# Designing an antibody against a Flavobacterium DUF4406 protein

The target is a DUF4406 domain-containing protein from an unclassified Flavobacterium.

Target sequence: MPSKVYIIGSTNDAMSLHTQQRFLKAQKQLELLNLKVFNPLNSFLLYRESKEKAVRCNLHGLLDSNAVYVLKDAMTSGMKDQAELILAMKMNLLIMHEF

Starting Fv, with heavy chain (HC) and light chain (LC) each numbered sequentially: VH: EVQLVESGGGLVQPGGSLRLSCAASGFTFSTYNMSWVRQAPGKGLEWVSVIYTFGDTYYADSVKGRFTISRHNSKNTLYLQMNSLRAEDTAVYYCARLEGSPPVWGQGTTVTVSS VL: DIVMTQSPSFLSASVGDRVTITCRASQGVNKYRLAWYQQKPGKAPKLLIYAADELQSGVPSRFSGSGSGTEFTLTISSLQPEDFATYYCQQEGSSSTLTFGQGTKLEIK

Modelled complex:
Amino acid sequence: MPSKVYIIGSTNDAMSLHTQQRFLKAQKQLELLNLKVFNPLNSFLLYRESKEKAVRCNLHGLLDSNAVYVLKDAMTSGMKDQAELILAMKMNLLIMHEF
Amino acid sequence: EVQLVESGGGLVQPGGSLRLSCAASGFTFSTYNMSWVRQAPGKGLEWVSVIYTFGDTYYADSVKGRFTISRHNSKNTLYLQMNSLRAEDTAVYYCARLEGSPPVWGQGTTVTVSS
Amino acid sequence: DIVMTQSPSFLSASVGDRVTITCRASQGVNKYRLAWYQQKPGKAPKLLIYAADELQSGVPSRFSGSGSGTEFTLTISSLQPEDFATYYCQQEGSSSTLTFGQGTKLEIK
Repeated sequence: MPSKVYIIGSTNDAMSLHTQQRFLKAQKQLELLNLKVFNPLNSFLLYRESKEKAVRCNLHGLLDSNAVYVLKDAMTSGMKDQAELILAMKMNLLIMHEF
Repeated sequence: EVQLVESGGGLVQPGGSLRLSCAASGFTFSTYNMSWVRQAPGKGLEWVSVIYTFGDTYYADSVKGRFTISRHNSKNTLYLQMNSLRAEDTAVYYCARLEGSPPVWGQGTTVTVSS
Repeated sequence: DIVMTQSPSFLSASVGDRVTITCRASQGVNKYRLAWYQQKPGKAPKLLIYAADELQSGVPSRFSGSGSGTEFTLTISSLQPEDFATYYCQQEGSSSTLTFGQGTKLEIK
């Protein structure tokens, strides 16, 4: 039974309203199921001037999670989302997909 | 000169209501998530609430259901509506922008809840 | 919920002393979301350290941070008169919640 979920999805324009709304919608849906959610966009908001620190923060969040929630756009986005999914599979995390 | 200025604090009886305001200047308010943090007399800092740029909100368990955070982006103003106030809500309330470098805090406004 | 416990809660020291303040979390926390704040009476908190060990711009180099997992430290290498204040650790967890430690009050001996 998962307790911490990392969201995998495109972060190509992390500051755009559309991208923020997509991730937060997913977060709210997971929270209705009583799950704790790591939203990787928050790292880019925190570290607006250091992409490297935002990415390191996100990797720490993934390592601390026991499930991932994969948004529909993750397979058509960049290498980051594919790498995170491979890591989740190697870590034997529960993989949930956006409907 | 980035500034946050709180107002609306005061003395209120238990069960009462109060609305705090925070005027923001010197930055593009509509692009930042905004928070309230409080500090009871002689006590430490306690996060209260956050509102996202597009209006979604989160609250500490201690205030959920009683407090409502809101914003008016064209007026550069953050609000905290506090209902069903309790003695333990007595504190200095800070408006804060906890994102970006450096974080920005207001001077605080004092709320006292007593009979 | 993650509880952040600071030790000591109160510390008396002299100018020139080396001071170490510890923050212990009830569960492992993301070091990249761990910060230290300084607060003087009647003033808002001021960020000193972010990402557990990164010095905020304009903060003197006598301040340093370290740690990971459940234990983090703030060190002041040579205490100055302006450093007498209350210090807080702070973390941001999952689901957009934040937690502060209870504080460490540092006073002049």

All structures and binding outcomes here are computed, not measured.

## 1. HC 56 and LC 50

Q: What does HC Asp56Ile + LC Tyr50Arg do to the starting design?

A: The variant ranks higher and becomes the reference, the design that the next variant builds on and is compared with. In CDR-H2, Ile56 lies against target Leu24 and Lys28, as Asp56 did, and a hydrocarbon side chain plausibly suits the leucine better. In the LC framework, Arg50 keeps the tyrosine's contact with target Tyr47 but leaves Lys53. Either mutation could account for the gain.

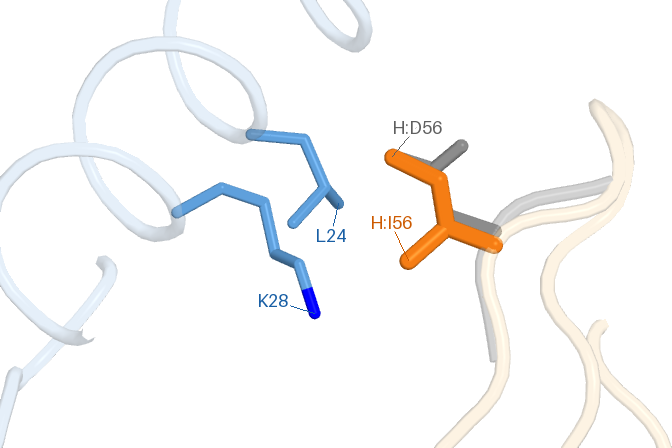
HC Asp56Ile beside target Leu24 and Lys28, with the old side chain gray, the new one orange and target residues blue. Each close-up shows one of several predicted models, with close polar atoms joined by dashes; some don't hold up in repeat predictions, and the text doesn't count them.

## 2. HC 32, HC 100 and LC 51

Q: How does HC Tyr32Val + HC Gly100Ala + LC Ala51Thr fare?

A: It ranks far lower. In CDR-H1, Tyr32 rests against target Arg48, which the short valine hardly reaches. In CDR-H3, the backbone hydrogen bond from Gly100 to target Leu46 disappears with alanine. LC Thr51 gains a hydrogen bond to target Tyr47, apparently too little to compensate.

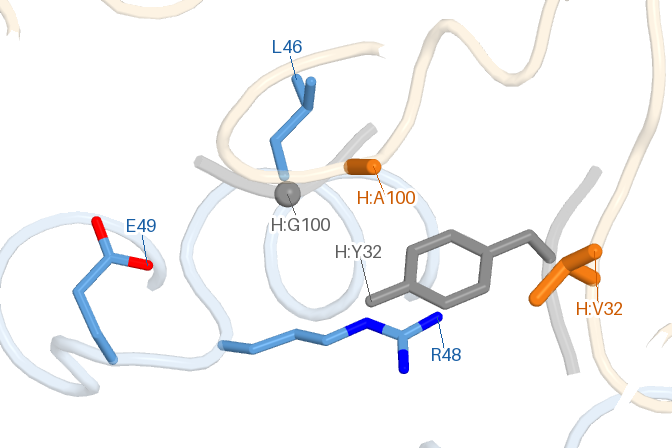
HC Gly100Ala and HC Tyr32Val with target Leu46, Arg48 and Glu49.

## 3. HC 32

Q: What about HC Tyr32His alone?

A: This variant comes out behind in the prediction. Histidine still touches target Arg48, so no partner is lost there. Its smaller ring may cover the long arginine side chain less well.

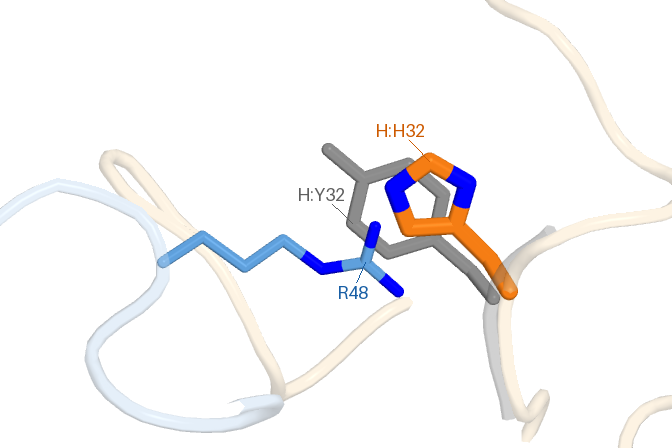
HC Tyr32His next to target Arg48.

## 4. LC 33 and LC 95

Q: Where does LC Arg33Pro + LC Ser95Asn land?

A: It lands far behind the reference. Arg33, in CDR-L1, lies against target Phe38 and Cys57 and hydrogen-bonds to Ser43, whereas proline only grazes the surface. Ser95, in CDR-L3, hydrogen-bonds to target Glu31 and the backbone of Val37, and asparagine keeps none of these bonds. Both loops lose attachments, so the drop cannot be assigned to one.

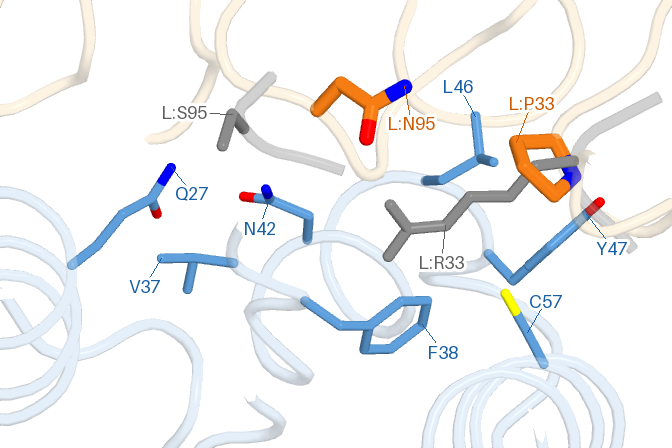
LC Ser95Asn and LC Arg33Pro with target Gln27, Val37, Phe38, Asn42, Leu46, Tyr47 and Cys57.

## 5. LC 96

Q: What follows from LC Ser96Tyr?

A: The variant ranks lower. Ser96 hydrogen-bonds to target Gln27 and Asn42. Tyrosine keeps the Asn42 bond, leans on Gln27 and adds a bond to the backbone of Asn39. However, neighboring LC Ser95 loses its bonds to target Val37, which suggests that the bulky ring shifts CDR-L3. A residue can gain contacts at its neighbor's expense.

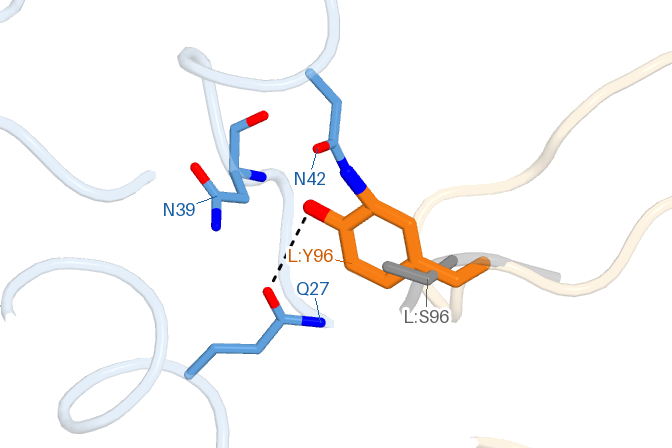
LC Ser96Tyr with target Gln27, Asn39 and Asn42.

## 6. HC 100 and LC 30

Q: How does HC Gly100Arg + LC Asn30Leu compare?

A: The prediction puts it far behind. Arg100 preserves the backbone bond to target Leu46 and also presses against that residue. In CDR-L1, Leu30 touches target Phe38 and His60 but cannot make the asparagine's hydrogen bond to the backbone of Cys57. HC Tyr52 also loses its bond to target Asn42. The added packing may be a poor trade for these polar links.

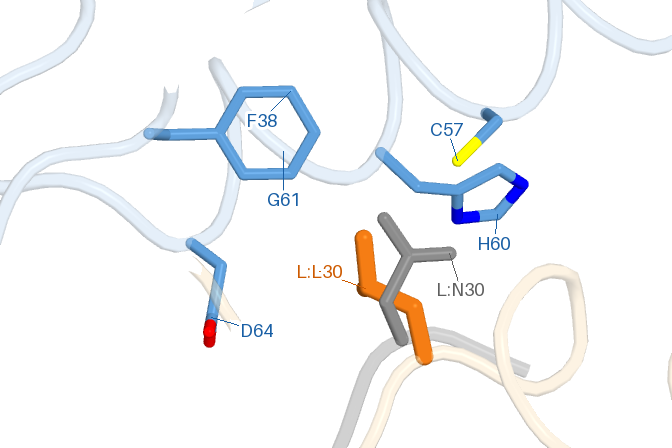
LC Asn30Leu with target Phe38, Cys57, His60, Gly61 and Asp64.

## 7. LC 30, LC 50 and LC 96

Q: What happens with LC Asn30Asp + LC Arg50Tyr + LC Ser96Gly?

A: It ranks far lower, and the modelled complex is too uncertain for new contacts to be read. Chemistry offers some guesses. Aspartate lacks the amide hydrogens that Asn30 can donate to the backbone of target Cys57, and glycine lacks the hydroxyl that Ser96 offers target Gln27 and Asn42. Tyr50 restores the starting residue beside target Tyr47.

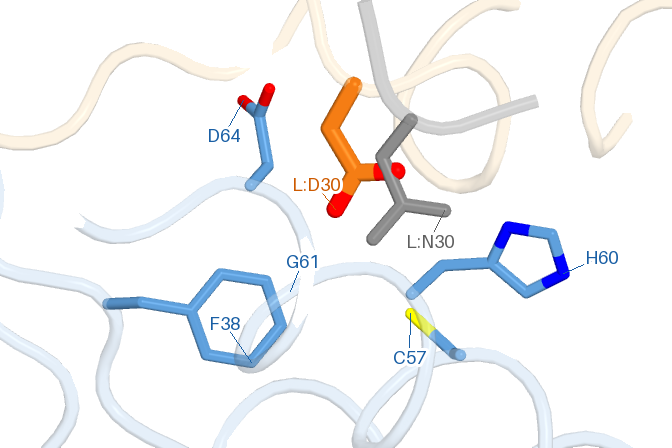
LC Asn30Asp with target Phe38, Cys57, His60, Gly61 and Asp64.

## 8. HC 53

Q: What is the effect of HC Thr53Tyr?

A: The variant comes out ahead and becomes the reference. Thr53, in CDR-H2, hydrogen-bonds to target Gln20. Tyrosine instead bonds to the backbone of target Met15 and lays its ring against Met15 and Leu45. Joining nonpolar packing to a hydrogen bond probably explains the gain, which belongs to this mutation alone. The surroundings adjust too: HC Phe54 regains target Leu17, while HC Tyr58 loses its bonds to target Gln27 and Glu31.

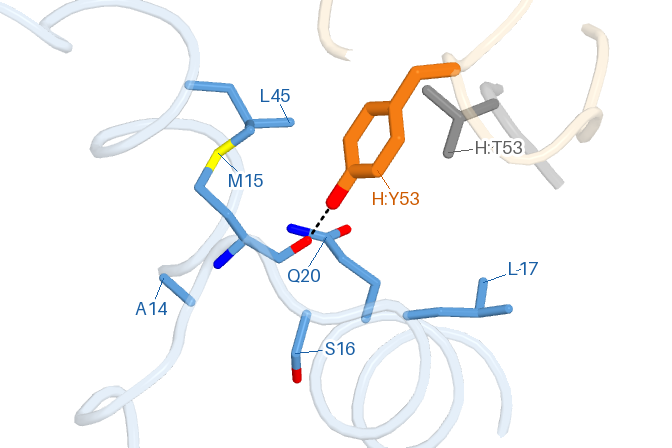
HC Thr53Tyr with target Ala14, Met15, Ser16, Leu17, Gln20 and Leu45.

## 9. HC 54 and HC 101

Q: Where does HC Phe54Trp + HC Ser101Tyr rank?

A: It is about level, and the reference stays. Trp54 covers target Leu17, Gln20 and Leu24, like phenylalanine, and adds Gln21. In CDR-H3, Tyr101 rests on target Glu49, which serine only brushed. The larger rings bring no net benefit, though opposing effects could be cancelling.

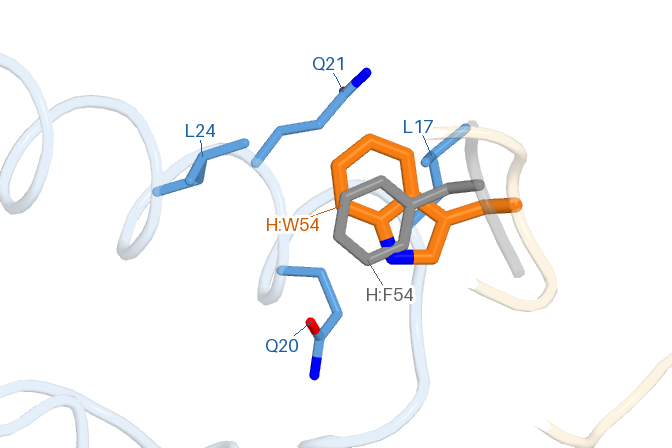
HC Phe54Trp with target Leu17, Gln20, Gln21 and Leu24.

## 10. HC 103, LC 32 and LC 94

Q: What comes of HC Pro103Ile + LC Tyr32Met + LC Ser94Ala?

A: This combination ranks higher and is carried forward as the reference. In CDR-L1, Met32 keeps the tyrosine's backbone bond to target Tyr47 and its contacts with Arg56 and Cys57. It also settles against Tyr47, Lys53 and His60, perhaps because a flexible chain follows this surface better than a rigid ring. Ala94 gives up the serine's bonds to target Val37 and Asn42, and HC 103 has no lasting target contact before or after. Methionine is the likeliest contributor, but it is not tested alone.

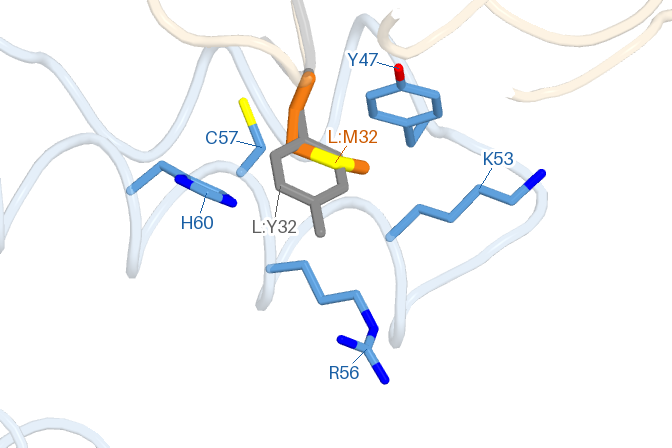
LC Tyr32Met with target Tyr47, Lys53, Arg56, Cys57 and His60.

## 11. HC 31, LC 28 and LC 30

Q: How does HC Thr31Val + LC Gly28Thr + LC Asn30Asp do?

A: It falls far behind in the prediction. Val31 retains the backbone bond to target Arg48, and Thr28 merely skims target Asp64, where glycine had no regular partner. Asp30 loses the bond to the backbone of target Cys57. That loss recurs in variant 6 and is a plausible cause, although Asn30 never changes alone.

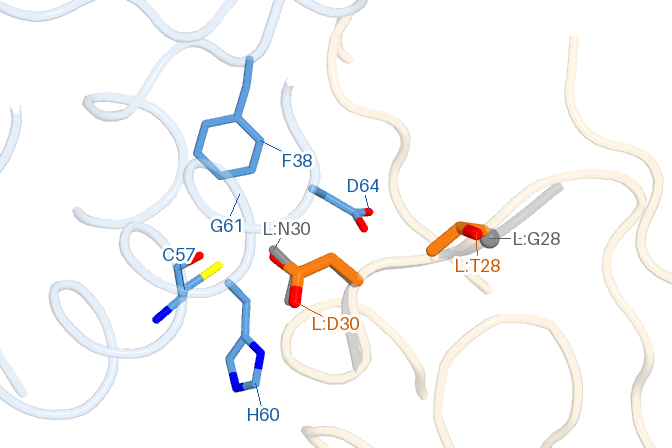
LC Asn30Asp and LC Gly28Thr with target Phe38, Cys57, His60, Gly61 and Asp64.

## 12. HC 100 and LC 33

Q: And HC Gly100Asp + LC Arg33Phe?

A: The variant ranks far lower, with no reliable placement on the target. Phenylalanine might pack near target Phe38 and Cys57, but it cannot supply the arginine's hydrogen bond to Ser43. Aspartate adds bulk and charge where Gly100 meets the backbone of target Leu46. Either could disturb the fit.

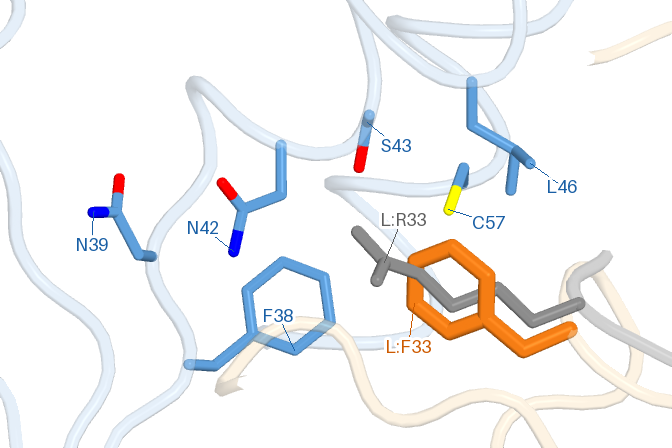
LC Arg33Phe with target Phe38, Asn39, Asn42, Ser43, Leu46 and Cys57.

## 13. HC 33, HC 58 and LC 96

Q: What does HC Asn33Pro + HC Tyr58Asn + LC Ser96Gly bring?

A: It comes out far behind. All three original residues touch the target only lightly in this reference, so their own contacts explain little. The clearer losses are in CDR-H2, where Tyr52 loses target Asn42, Tyr53 stops packing against Met15 and Phe54 leaves Leu24. The mutated residues may help hold that loop in position.

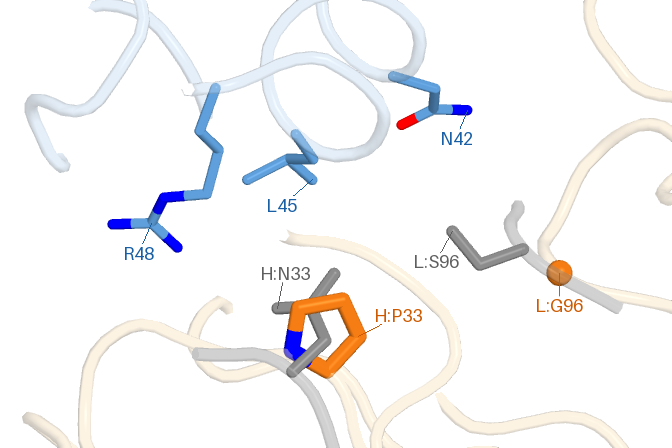
HC Asn33Pro and LC Ser96Gly with target Asn42, Leu45 and Arg48.

## 14. LC 28 and LC 54

Q: What is the result of LC Gly28Ser + LC Glu54Ile?

A: The pair ranks far lower. Glu54, in CDR-L2, forms a salt bridge with target Lys53, and isoleucine touches the lysine without pairing its charge. Ser28 just brushes target Lys4. The lost bridge is the natural suspect, but Gly28 also changes in variant 11, so its flexibility may matter too.

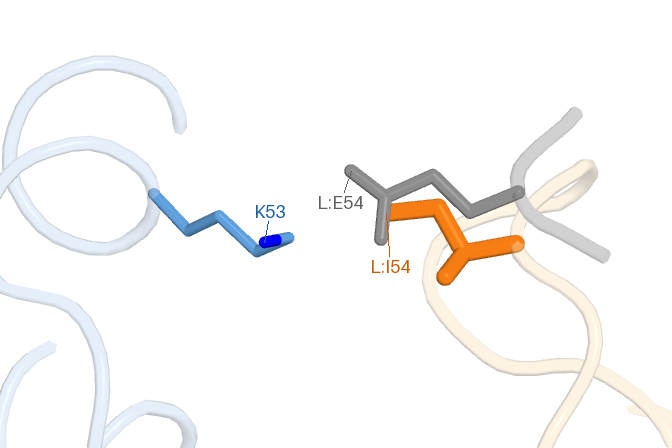
LC Glu54Ile beside target Lys53.

## 15. HC 32

Q: How does HC Tyr32Arg compare with the reference?

A: The two rank about the same, and the reference is kept. Arg32 lies along target Arg48 despite their like charges. Taken with the valine and histidine variants, this suggests that reach and contact area matter more here than an aromatic ring.

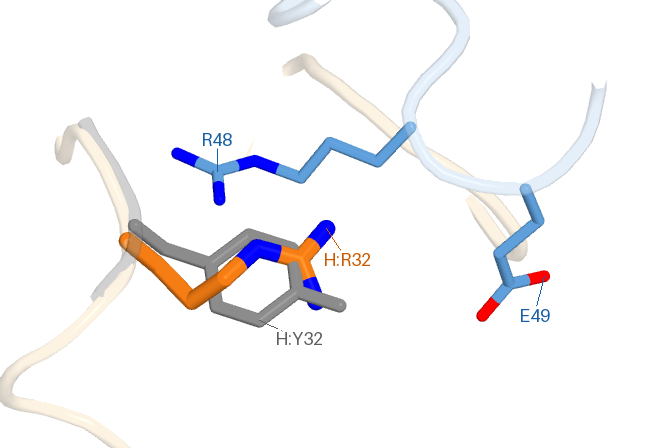
HC Tyr32Arg with target Arg48 and Glu49.

## The resulting design

The best design is variant 10, which ranks far higher than the start and has a confidently predicted interface. It carries HC Thr53Tyr + HC Asp56Ile + HC Pro103Ile + LC Tyr32Met + LC Tyr50Arg + LC Ser94Ala.

Final sequence: VH: EVQLVESGGGLVQPGGSLRLSCAASGFTFSTYNMSWVRQAPGKGLEWVSVIYYFGITYYADSVKGRFTISRHNSKNTLYLQMNSLRAEDTAVYYCARLEGSPIVWGQGTTVTVSS VL: DIVMTQSPSFLSASVGDRVTITCRASQGVNKMRLAWYQQKPGKAPKLLIRAADELQSGVPSRFSGSGSGTEFTLTISSLQPEDFATYYCQQEGASSTLTFGQGTKLEIK

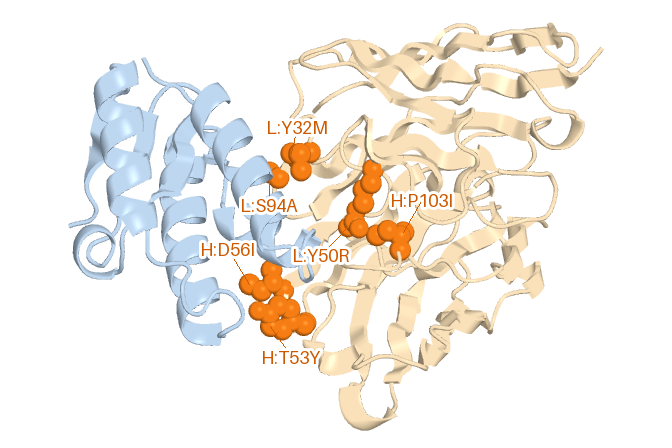
The final complex, with the target pale blue, the binder pale orange and side chains that differ from the start as orange spheres.

## What this target wants from a binder

On the HC, the predictions favor aromatic side chains in CDR-H2: Tyr52 at target Asn42 and Leu45, Tyr53 at Met15 and Leu45, and Phe54 at Leu17, Gln20 and Leu24. Tyr53 is the only gain traced to a single mutation. Target Arg48 is met by the backbone of HC Thr31, a salt bridge from HC Glu99 and a long side chain at HC 32, either tyrosine or arginine.

On the LC, they favor flexible Met32 between target Tyr47 and the helix bearing Lys53 to His60, with Arg50 also beside Tyr47. The polar partners to keep are Asn30 for the backbone of target Cys57, Arg33 for Ser43 and Glu54 for Lys53. These, along with HC Gly100 at target Leu46 and LC Gly28, change only in combinations, so their individual importance is inferred.

The predictions argue against a shorter side chain at HC 32, a bulky ring at LC 96, and trading those polar links for nonpolar contact. Lightly touching residues also call for caution, since they may support the loops that carry the interface.